# Side-chain changes in a minibinder against a phage gp6-like connector protein

The target was a phage gp6-like head-tail connector protein, from a family that helps join the capsid to the tail. The site was a mostly helical surface, mixing aromatic and aliphatic side chains with charged and polar ones.

Target sequence: MFLLDEKLLEDFKSRMRIFHAADDDNLKNILESSKVAVKRWCGTDNVSNPEIRELVIERSRYVYNDSLEFFNENFQSELMAVSLSHYDEGDD

The starting minibinder, with 87 residues and three helices: MKKKKKIERLYIRLLRFLDAVIEDYEDEDEESEKKDKKSKSKGKKGKNKKFRKKMIKFKEALEKAYKNGDEKAFDKVISALKKFMAR

This is the structural model for those sequences.
């Protein structure tokens, strides 16, 4: 069972106040695309890390709202800060 | 010395980050002349081009400081990059 991925979907839906399952496949695809993008920028897609998880959810919210073109500009400082904080957490 | 290894790991992460940013913006810069019909973010495209060029300059400055072993220059590039990204 993929508890982290299911928990991530549930958290994303809760953030957007979606209480049905009719769009779940689309939401999962959005979340996966966001994990790829965050991994490219930050070096990890480990959603057990709260900072990575928040970036994945926030990017996914921007995608869902057709606002993705603003995500990098609005979050570029946080993307860099999170990428650099993994430098201090251990062996990279 | 542990500080040298910490600086090396930071350098590698920053290069990876900067390369990813530069790659994400590359197509818009090189295809701006051809995008009369398909361009959707005209004002955003100009911002992205300037942003990408800035990231390239930060990468070049970081590489120079690291290759020279100039820890003060290295720290200054990182501080300037952080300030730029915070805007």

All structures, and all judgments of whether a change strengthened, weakened or preserved binding, were computed rather than measured. Each round applied its changes to the baseline, the best design up to that point.

## Round 1: E28->Y + K82->E

Taken alone, the E28->Y + K82->E variant was predicted to bind more tightly than the starting design, and it became the baseline. Position 28 on helix 1 had no lasting target contact with either side chain, while position 82 on helix 3 lay against target M80 despite the charge reversal. Binder R13 gained packing against target S83, but the contacts offered little explanation for the gain.

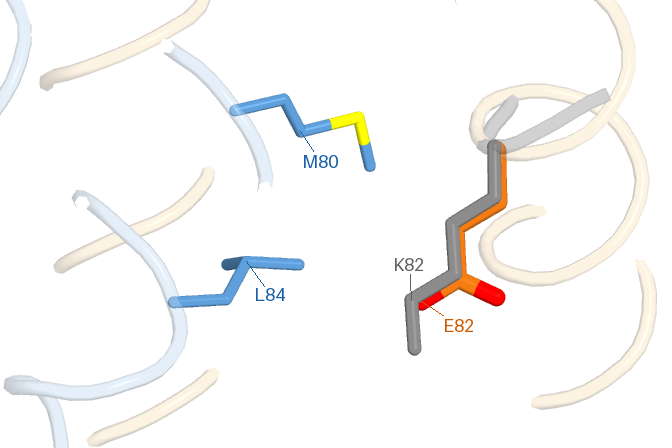
K82->E near target M80 and L84, with the old side chain gray, the new one orange and target residues blue. The close-ups each come from a single predicted structure, whose polar contacts are dashed; a bond that most other predictions lack is treated as absent in the text.

## Round 2: I78->T + F84->M + A86->V

Predicted binding after I78->T + F84->M + A86->V was far worse than the baseline's, and the changes were dropped. These helix 3 positions had been peripheral: I78 made no steady contact, F84 grazed target Q76, and A86 grazed target S77. The variant could not be placed reliably on the target, which such light contacts did not explain.

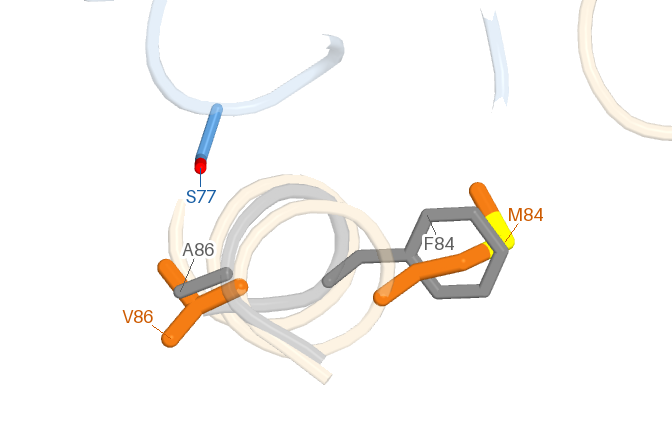
A86->V and F84->M, with target S77.

## Round 3: K6->N + F51->S + F84->Q

Versus the baseline, K6->N + F51->S + F84->Q was probably the weaker binder by prediction, and it was set aside. Binder K6 on helix 1 had formed a salt bridge with target D88, and F51 on helix 2 had rested on target Q76, which binder F84 also brushed. No dependable pose emerged. Losing either the positive charge or the aromatic bulk could have been responsible.

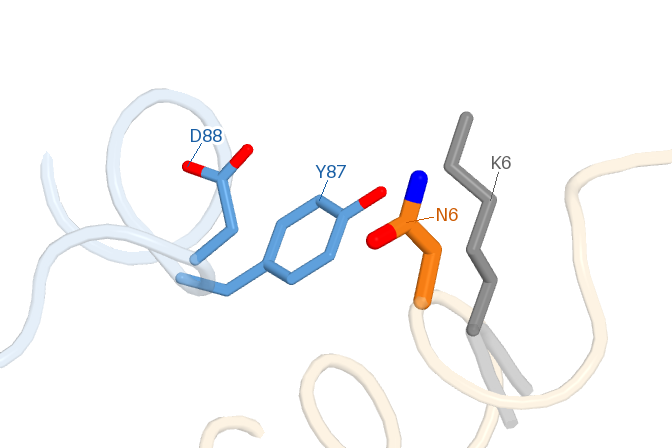
K6->N, with target Y87 and D88.

## Round 4: R9->E + D24->N + Y25->I

With R9->E + D24->N + Y25->I, computed binding fell steeply, so the baseline stood. On helix 1, R9 had lain against target Y87 and hydrogen-bonded to the backbone of target D88. Binder D24 had made a salt bridge with target R40 and a hydrogen bond to target W41, while binder Y25 had touched target N72. The new pose was uncertain, but electrostatics offered a plausible reading: an acid now sat near target D88, and target R40 had lost an acidic partner.

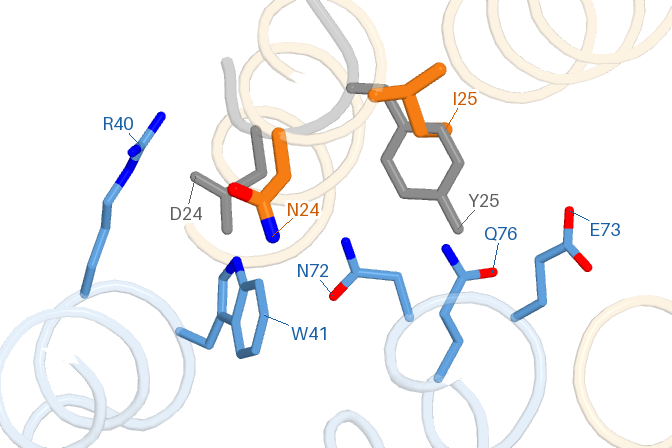
D24->N and Y25->I, with target R40, W41, N72, E73 and Q76.

## Round 5: L14->V + F17->W + D24->T

In terms of modelled binding, L14->V + F17->W + D24->T was a long step backward and was not kept. Along helix 1, L14 had met target L84, and F17 had nestled among target W41, L79 and M80. With no convincing pose, the causes could only be inferred: valine reaches less far, tryptophan needs more room, and threonine cannot form a salt bridge with target R40.

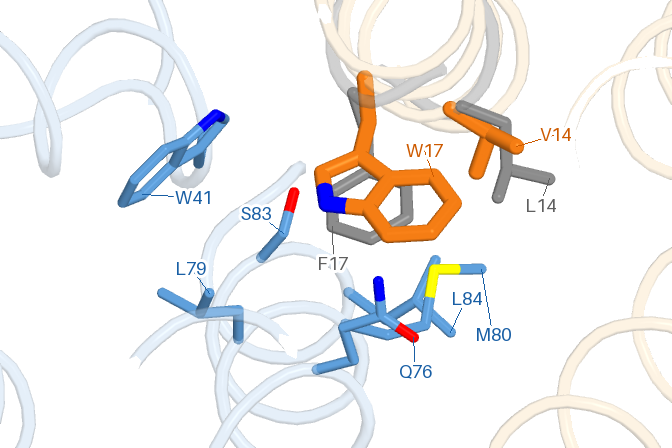
F17->W and L14->V, with target W41, Q76, L79, M80, S83 and L84.

## Round 6: K44->E + L81->W + E82->L

The K44->E + L81->W + E82->L variant was expected to bind far less tightly than the baseline and was discarded. K44 on helix 2 had lain along target E69 and paired with target E73, while binder L81 and E82 had both contacted target M80. The variant had no well-defined placement. A glutamate facing those acids would likely be repelled, and tryptophan may have crowded the methionine.

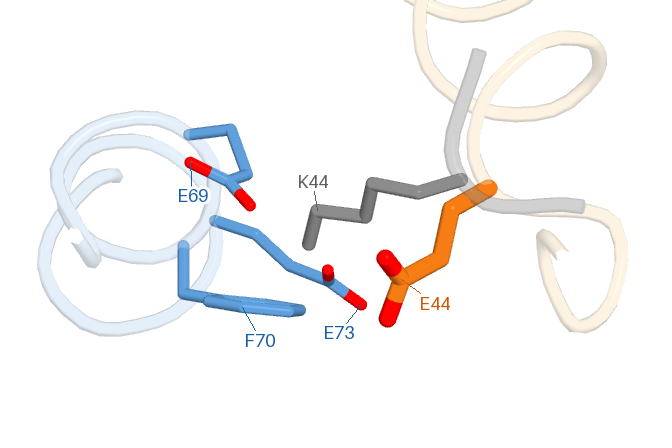
K44->E, with the variant laid onto the earlier design's pose beside target E69, F70 and E73.

## Round 7: V21->M

Computed binding after V21->M was better than the baseline's, and this single change was carried forward. Both side chains packed against target W41 from helix 1. Nearby, binder D24 gained a hydrogen bond to target N72, while binder F17 lost its contact with target W41. The longer, more flexible methionine may have filled the space beside the indole better than branched valine.

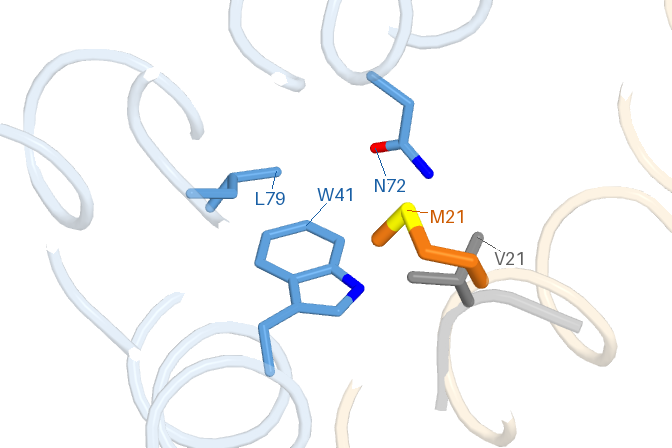
V21->M, with target W41, N72 and L79.

## Round 8: K6->E + R13->E + F17->L

Against the baseline, K6->E + R13->E + F17->L was predicted to be much the weaker binder and went no further. Binder K6 had skimmed target Y87 and D88, binder R13 had lain across target C42, S83 and Y87, and binder F17 had covered target L79 and M80. No trustworthy complex resulted. The shorter side chains probably gave up packing, and the new acids may have been disfavored near target D88.

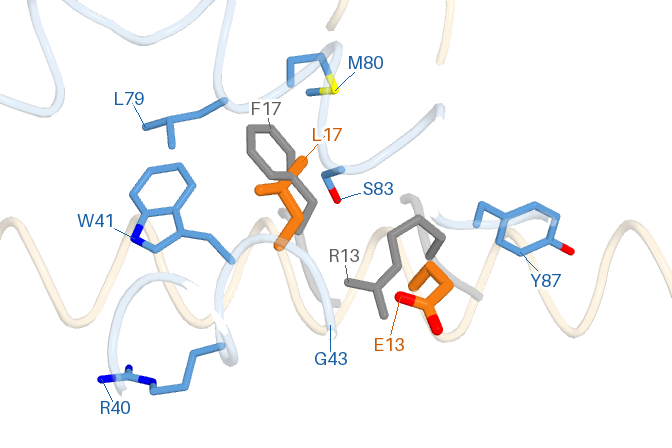
R13->E and F17->L, with target R40, W41, G43, L79, M80, S83 and Y87.

## Round 9: I12->N + K44->R + F51->L

Predicted binding went up with I12->N + K44->R + F51->L, which became the baseline. Binder K44 had by then only brushed target E69 and F70, whereas arginine packed against both and formed a salt bridge with target E73. Binder position 51 traded target Q76 for E73, and position 12 on helix 1 stayed out of steady contact. Binder F17 also regained target W41. Arginine's reach and broad charged group were an attractive explanation, though the change was not tested alone.

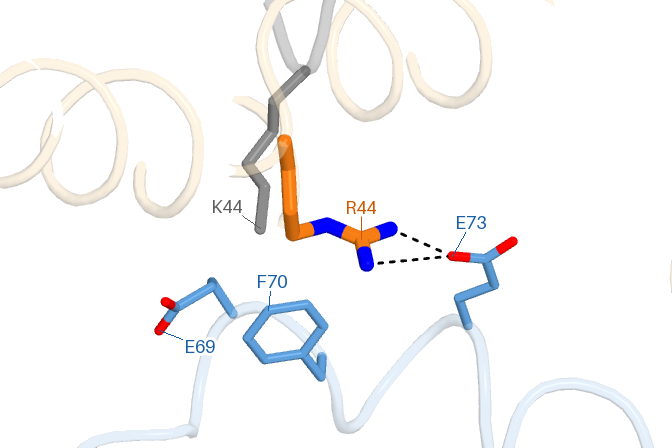
K44->R, with target E69, F70 and E73.

## Round 10: D24->R + R44->A + L81->F

For computed binding, D24->R + R44->A + L81->F was a large setback, and the baseline was retained. Binder D24 had linked target R40, W41 and N72, binder R44 had paired with target E73, and binder L81 had leaned on target M80. The pose was unresolved. Arginine at 24 would presumably repel target R40, alanine could not keep the helix 2 salt bridge, and phenylalanine may have been too bulky.

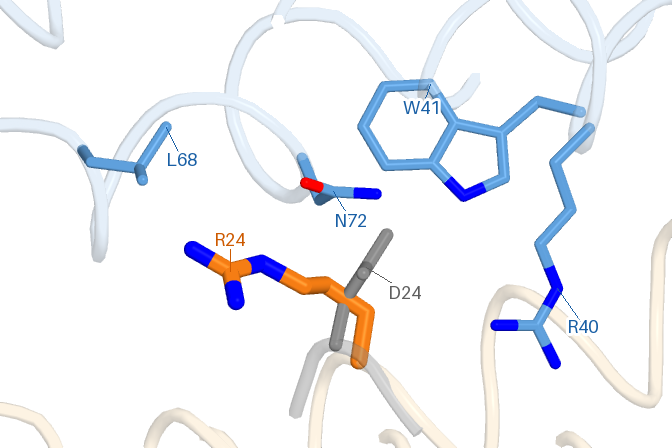
D24->R, with target R40, W41, L68 and N72.

## Round 11: R16->A + D24->H

The R16->A + D24->H variant was modelled as binding far less tightly than the baseline and was rejected. Position 16 on helix 1 only grazed target R40, before and after. Histidine at 24 still hydrogen-bonded to target N72 but lost the salt bridge to target R40 and the hydrogen bond and packing with target W41. Binder Y28 also lost the contacts it had acquired with target L68 and N72. This pointed to the missing carboxylate, without excluding a role for R16->A.

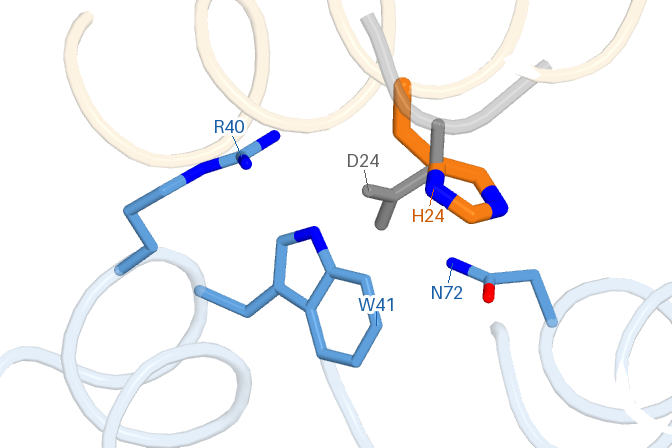
D24->H, with target R40, W41 and N72.

## Round 12: F17->I + D19->E + Y25->W

Expected binding after F17->I + D19->E + Y25->W was much worse, leaving the baseline in place. On helix 1, F17 had spanned target W41, L79, M80 and S83, and D19 had scarcely reached target R40. Binder Y25 had touched target N72 and hydrogen-bonded to the backbone of target E73. The variant lacked a reliable pose. Isoleucine may have covered less surface than the phenyl ring, and tryptophan may have been too large at 25.

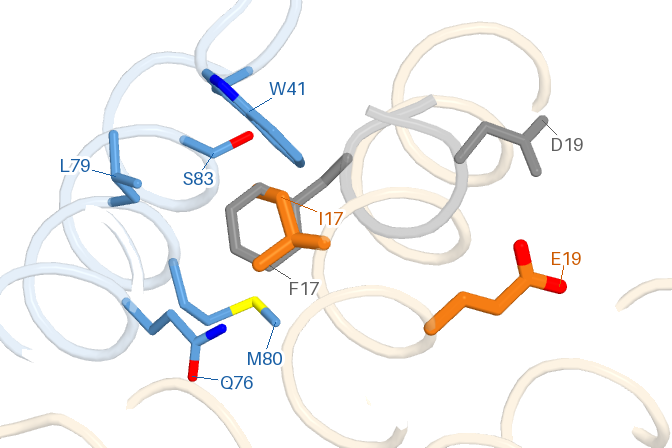
F17->I and D19->E, with target W41, Q76, L79, M80 and S83.

## Round 13: R16->Y + K47->T + M55->R

Compared with the baseline, R16->Y + K47->T + M55->R was computed to be the weaker binder by far and was abandoned. Binder R16 and M55 had made only glancing contact with target R40 and Q76, respectively, but K47 on helix 2 had formed a salt bridge with target E73. Losing that pairing was one plausible cause, although the new pose was too uncertain to tell.

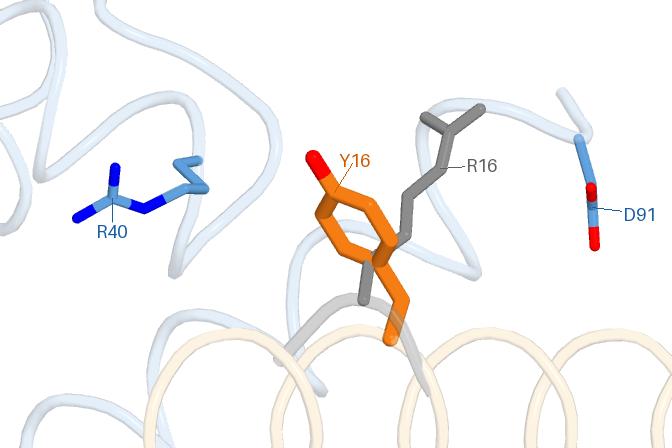
R16->Y, with target R40 and D91.

## Round 14: I56->E + A61->L + E63->K

With I56->E + A61->L + E63->K, modelled binding rose, and the changes were kept. None of these helix 2 positions held a target contact before or after. Elsewhere, binder R9 gained packing with target Y87 and binder M21 with target Q76, while binder L51 left target E73 and the backbone of binder F84 lost a hydrogen bond to target Q76. The effect was presumably indirect, and the contacts did not establish its cause.

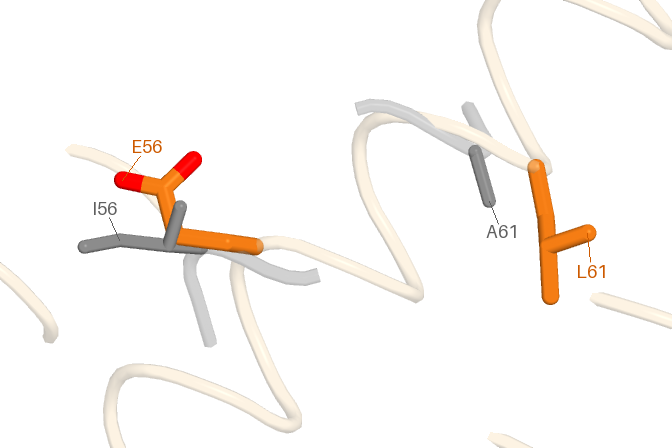
I56->E and A61->L, with no target residue close enough to be drawn.

## Round 15: F17->H + I78->M + M85->F

In predicted binding, F17->H + I78->M + M85->F was a large step back from the baseline and was not adopted. The binder shifted on the target. Its H17 kept the phenylalanine's neighbors and added hydrogen bonds to target S83 and the backbone of target W41. On helix 3, M78 reached target L84, and F85 left target Q76 to lie across target S77, M80, A81 and L84. Meanwhile, binder R9 lost target Y87, and binder R13 lost its hydrogen bond to the backbone of target C42. The new contacts perhaps failed to repay the altered pose or the cost of burying a polar ring.

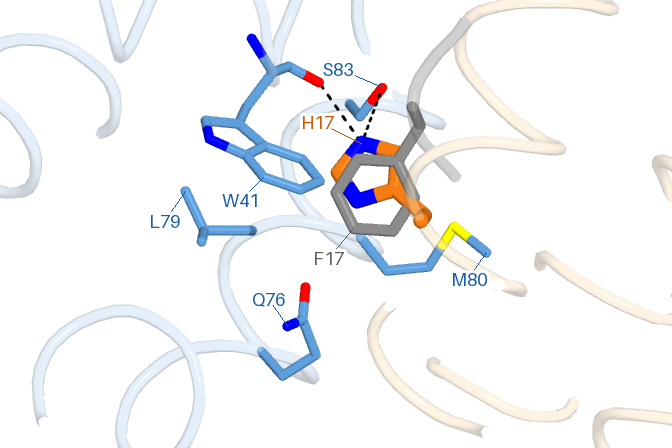
F17->H, with target W41, Q76, L79, M80 and S83.

## Round 16: Y25->F + S32->A + K54->E

The Y25->F + S32->A + K54->E variant was predicted to bind more tightly than the baseline and replaced it. Without the hydroxyl, binder F25 lost the hydrogen bond to the backbone of target E73 but still rested on target N72, suggesting that the ring sufficed. Binder positions 32 and 54 had no steady target contact in either form. A salt bridge formed between binder R9 and target D88, while one between binder E23 and target R40 disappeared. Binder M21 and L51 picked up target L79 and E73, respectively. No single change could be credited.

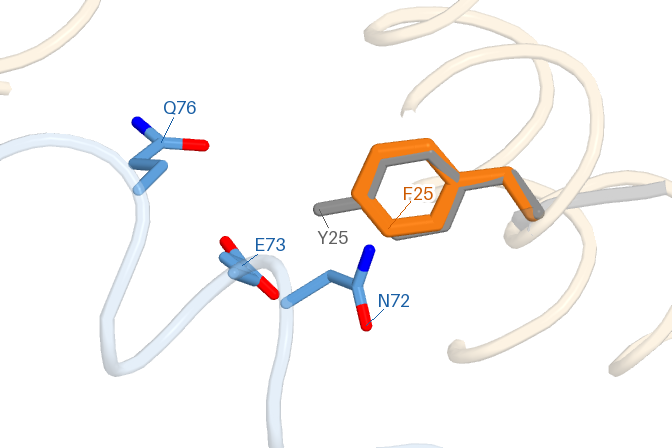
Y25->F, with target N72, E73 and Q76.

## The resulting design and the target's preferences

The round 16 design was the best overall, with predicted binding far better than at the start. It carried the changes from rounds 1, 7, 9, 14 and 16.

Final sequence: MKKKKKIERLYNRLLRFLDAMIEDFEDYDEEAEKKDKKSKSKGRKGKNKKLRKEMEKFKELLKKAYKNGDEKAFDKVISALEKFMAR

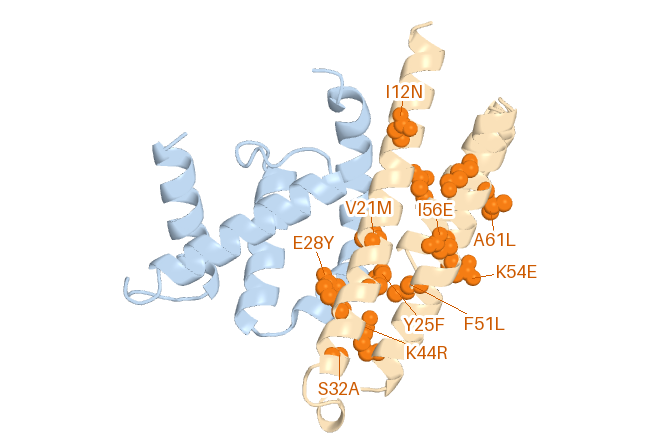
The whole final complex, with the target pale blue, the binder pale orange and the side chains that differ from the start as orange spheres.

The predictions favored a hydrophobic center on the binder: phenylalanine at 17 against target W41, L79, M80 and S83, methionine at 21 beside it, and leucine at 14 against target L84. From helix 3, binder L81 and M85 covered target M80.

Around that center they favored complementary charges: aspartate at 24 for target R40, W41 and N72, arginine at 44 and lysine at 47 for target E73, and long basic side chains at 6, 9 and 13 toward target Y87 and D88. The rings of binder F25 and Y28 lay against target N72.

The predictions argued against removing the carboxylate at binder position 24, swapping F17 for an aliphatic, polar or larger side chain, putting an aromatic at 81, or facing the target's acids with more acids. Each of those changes came bundled with others, so the case was strongest at 17 and 24, where every variant carrying a replacement was predicted to bind far worse.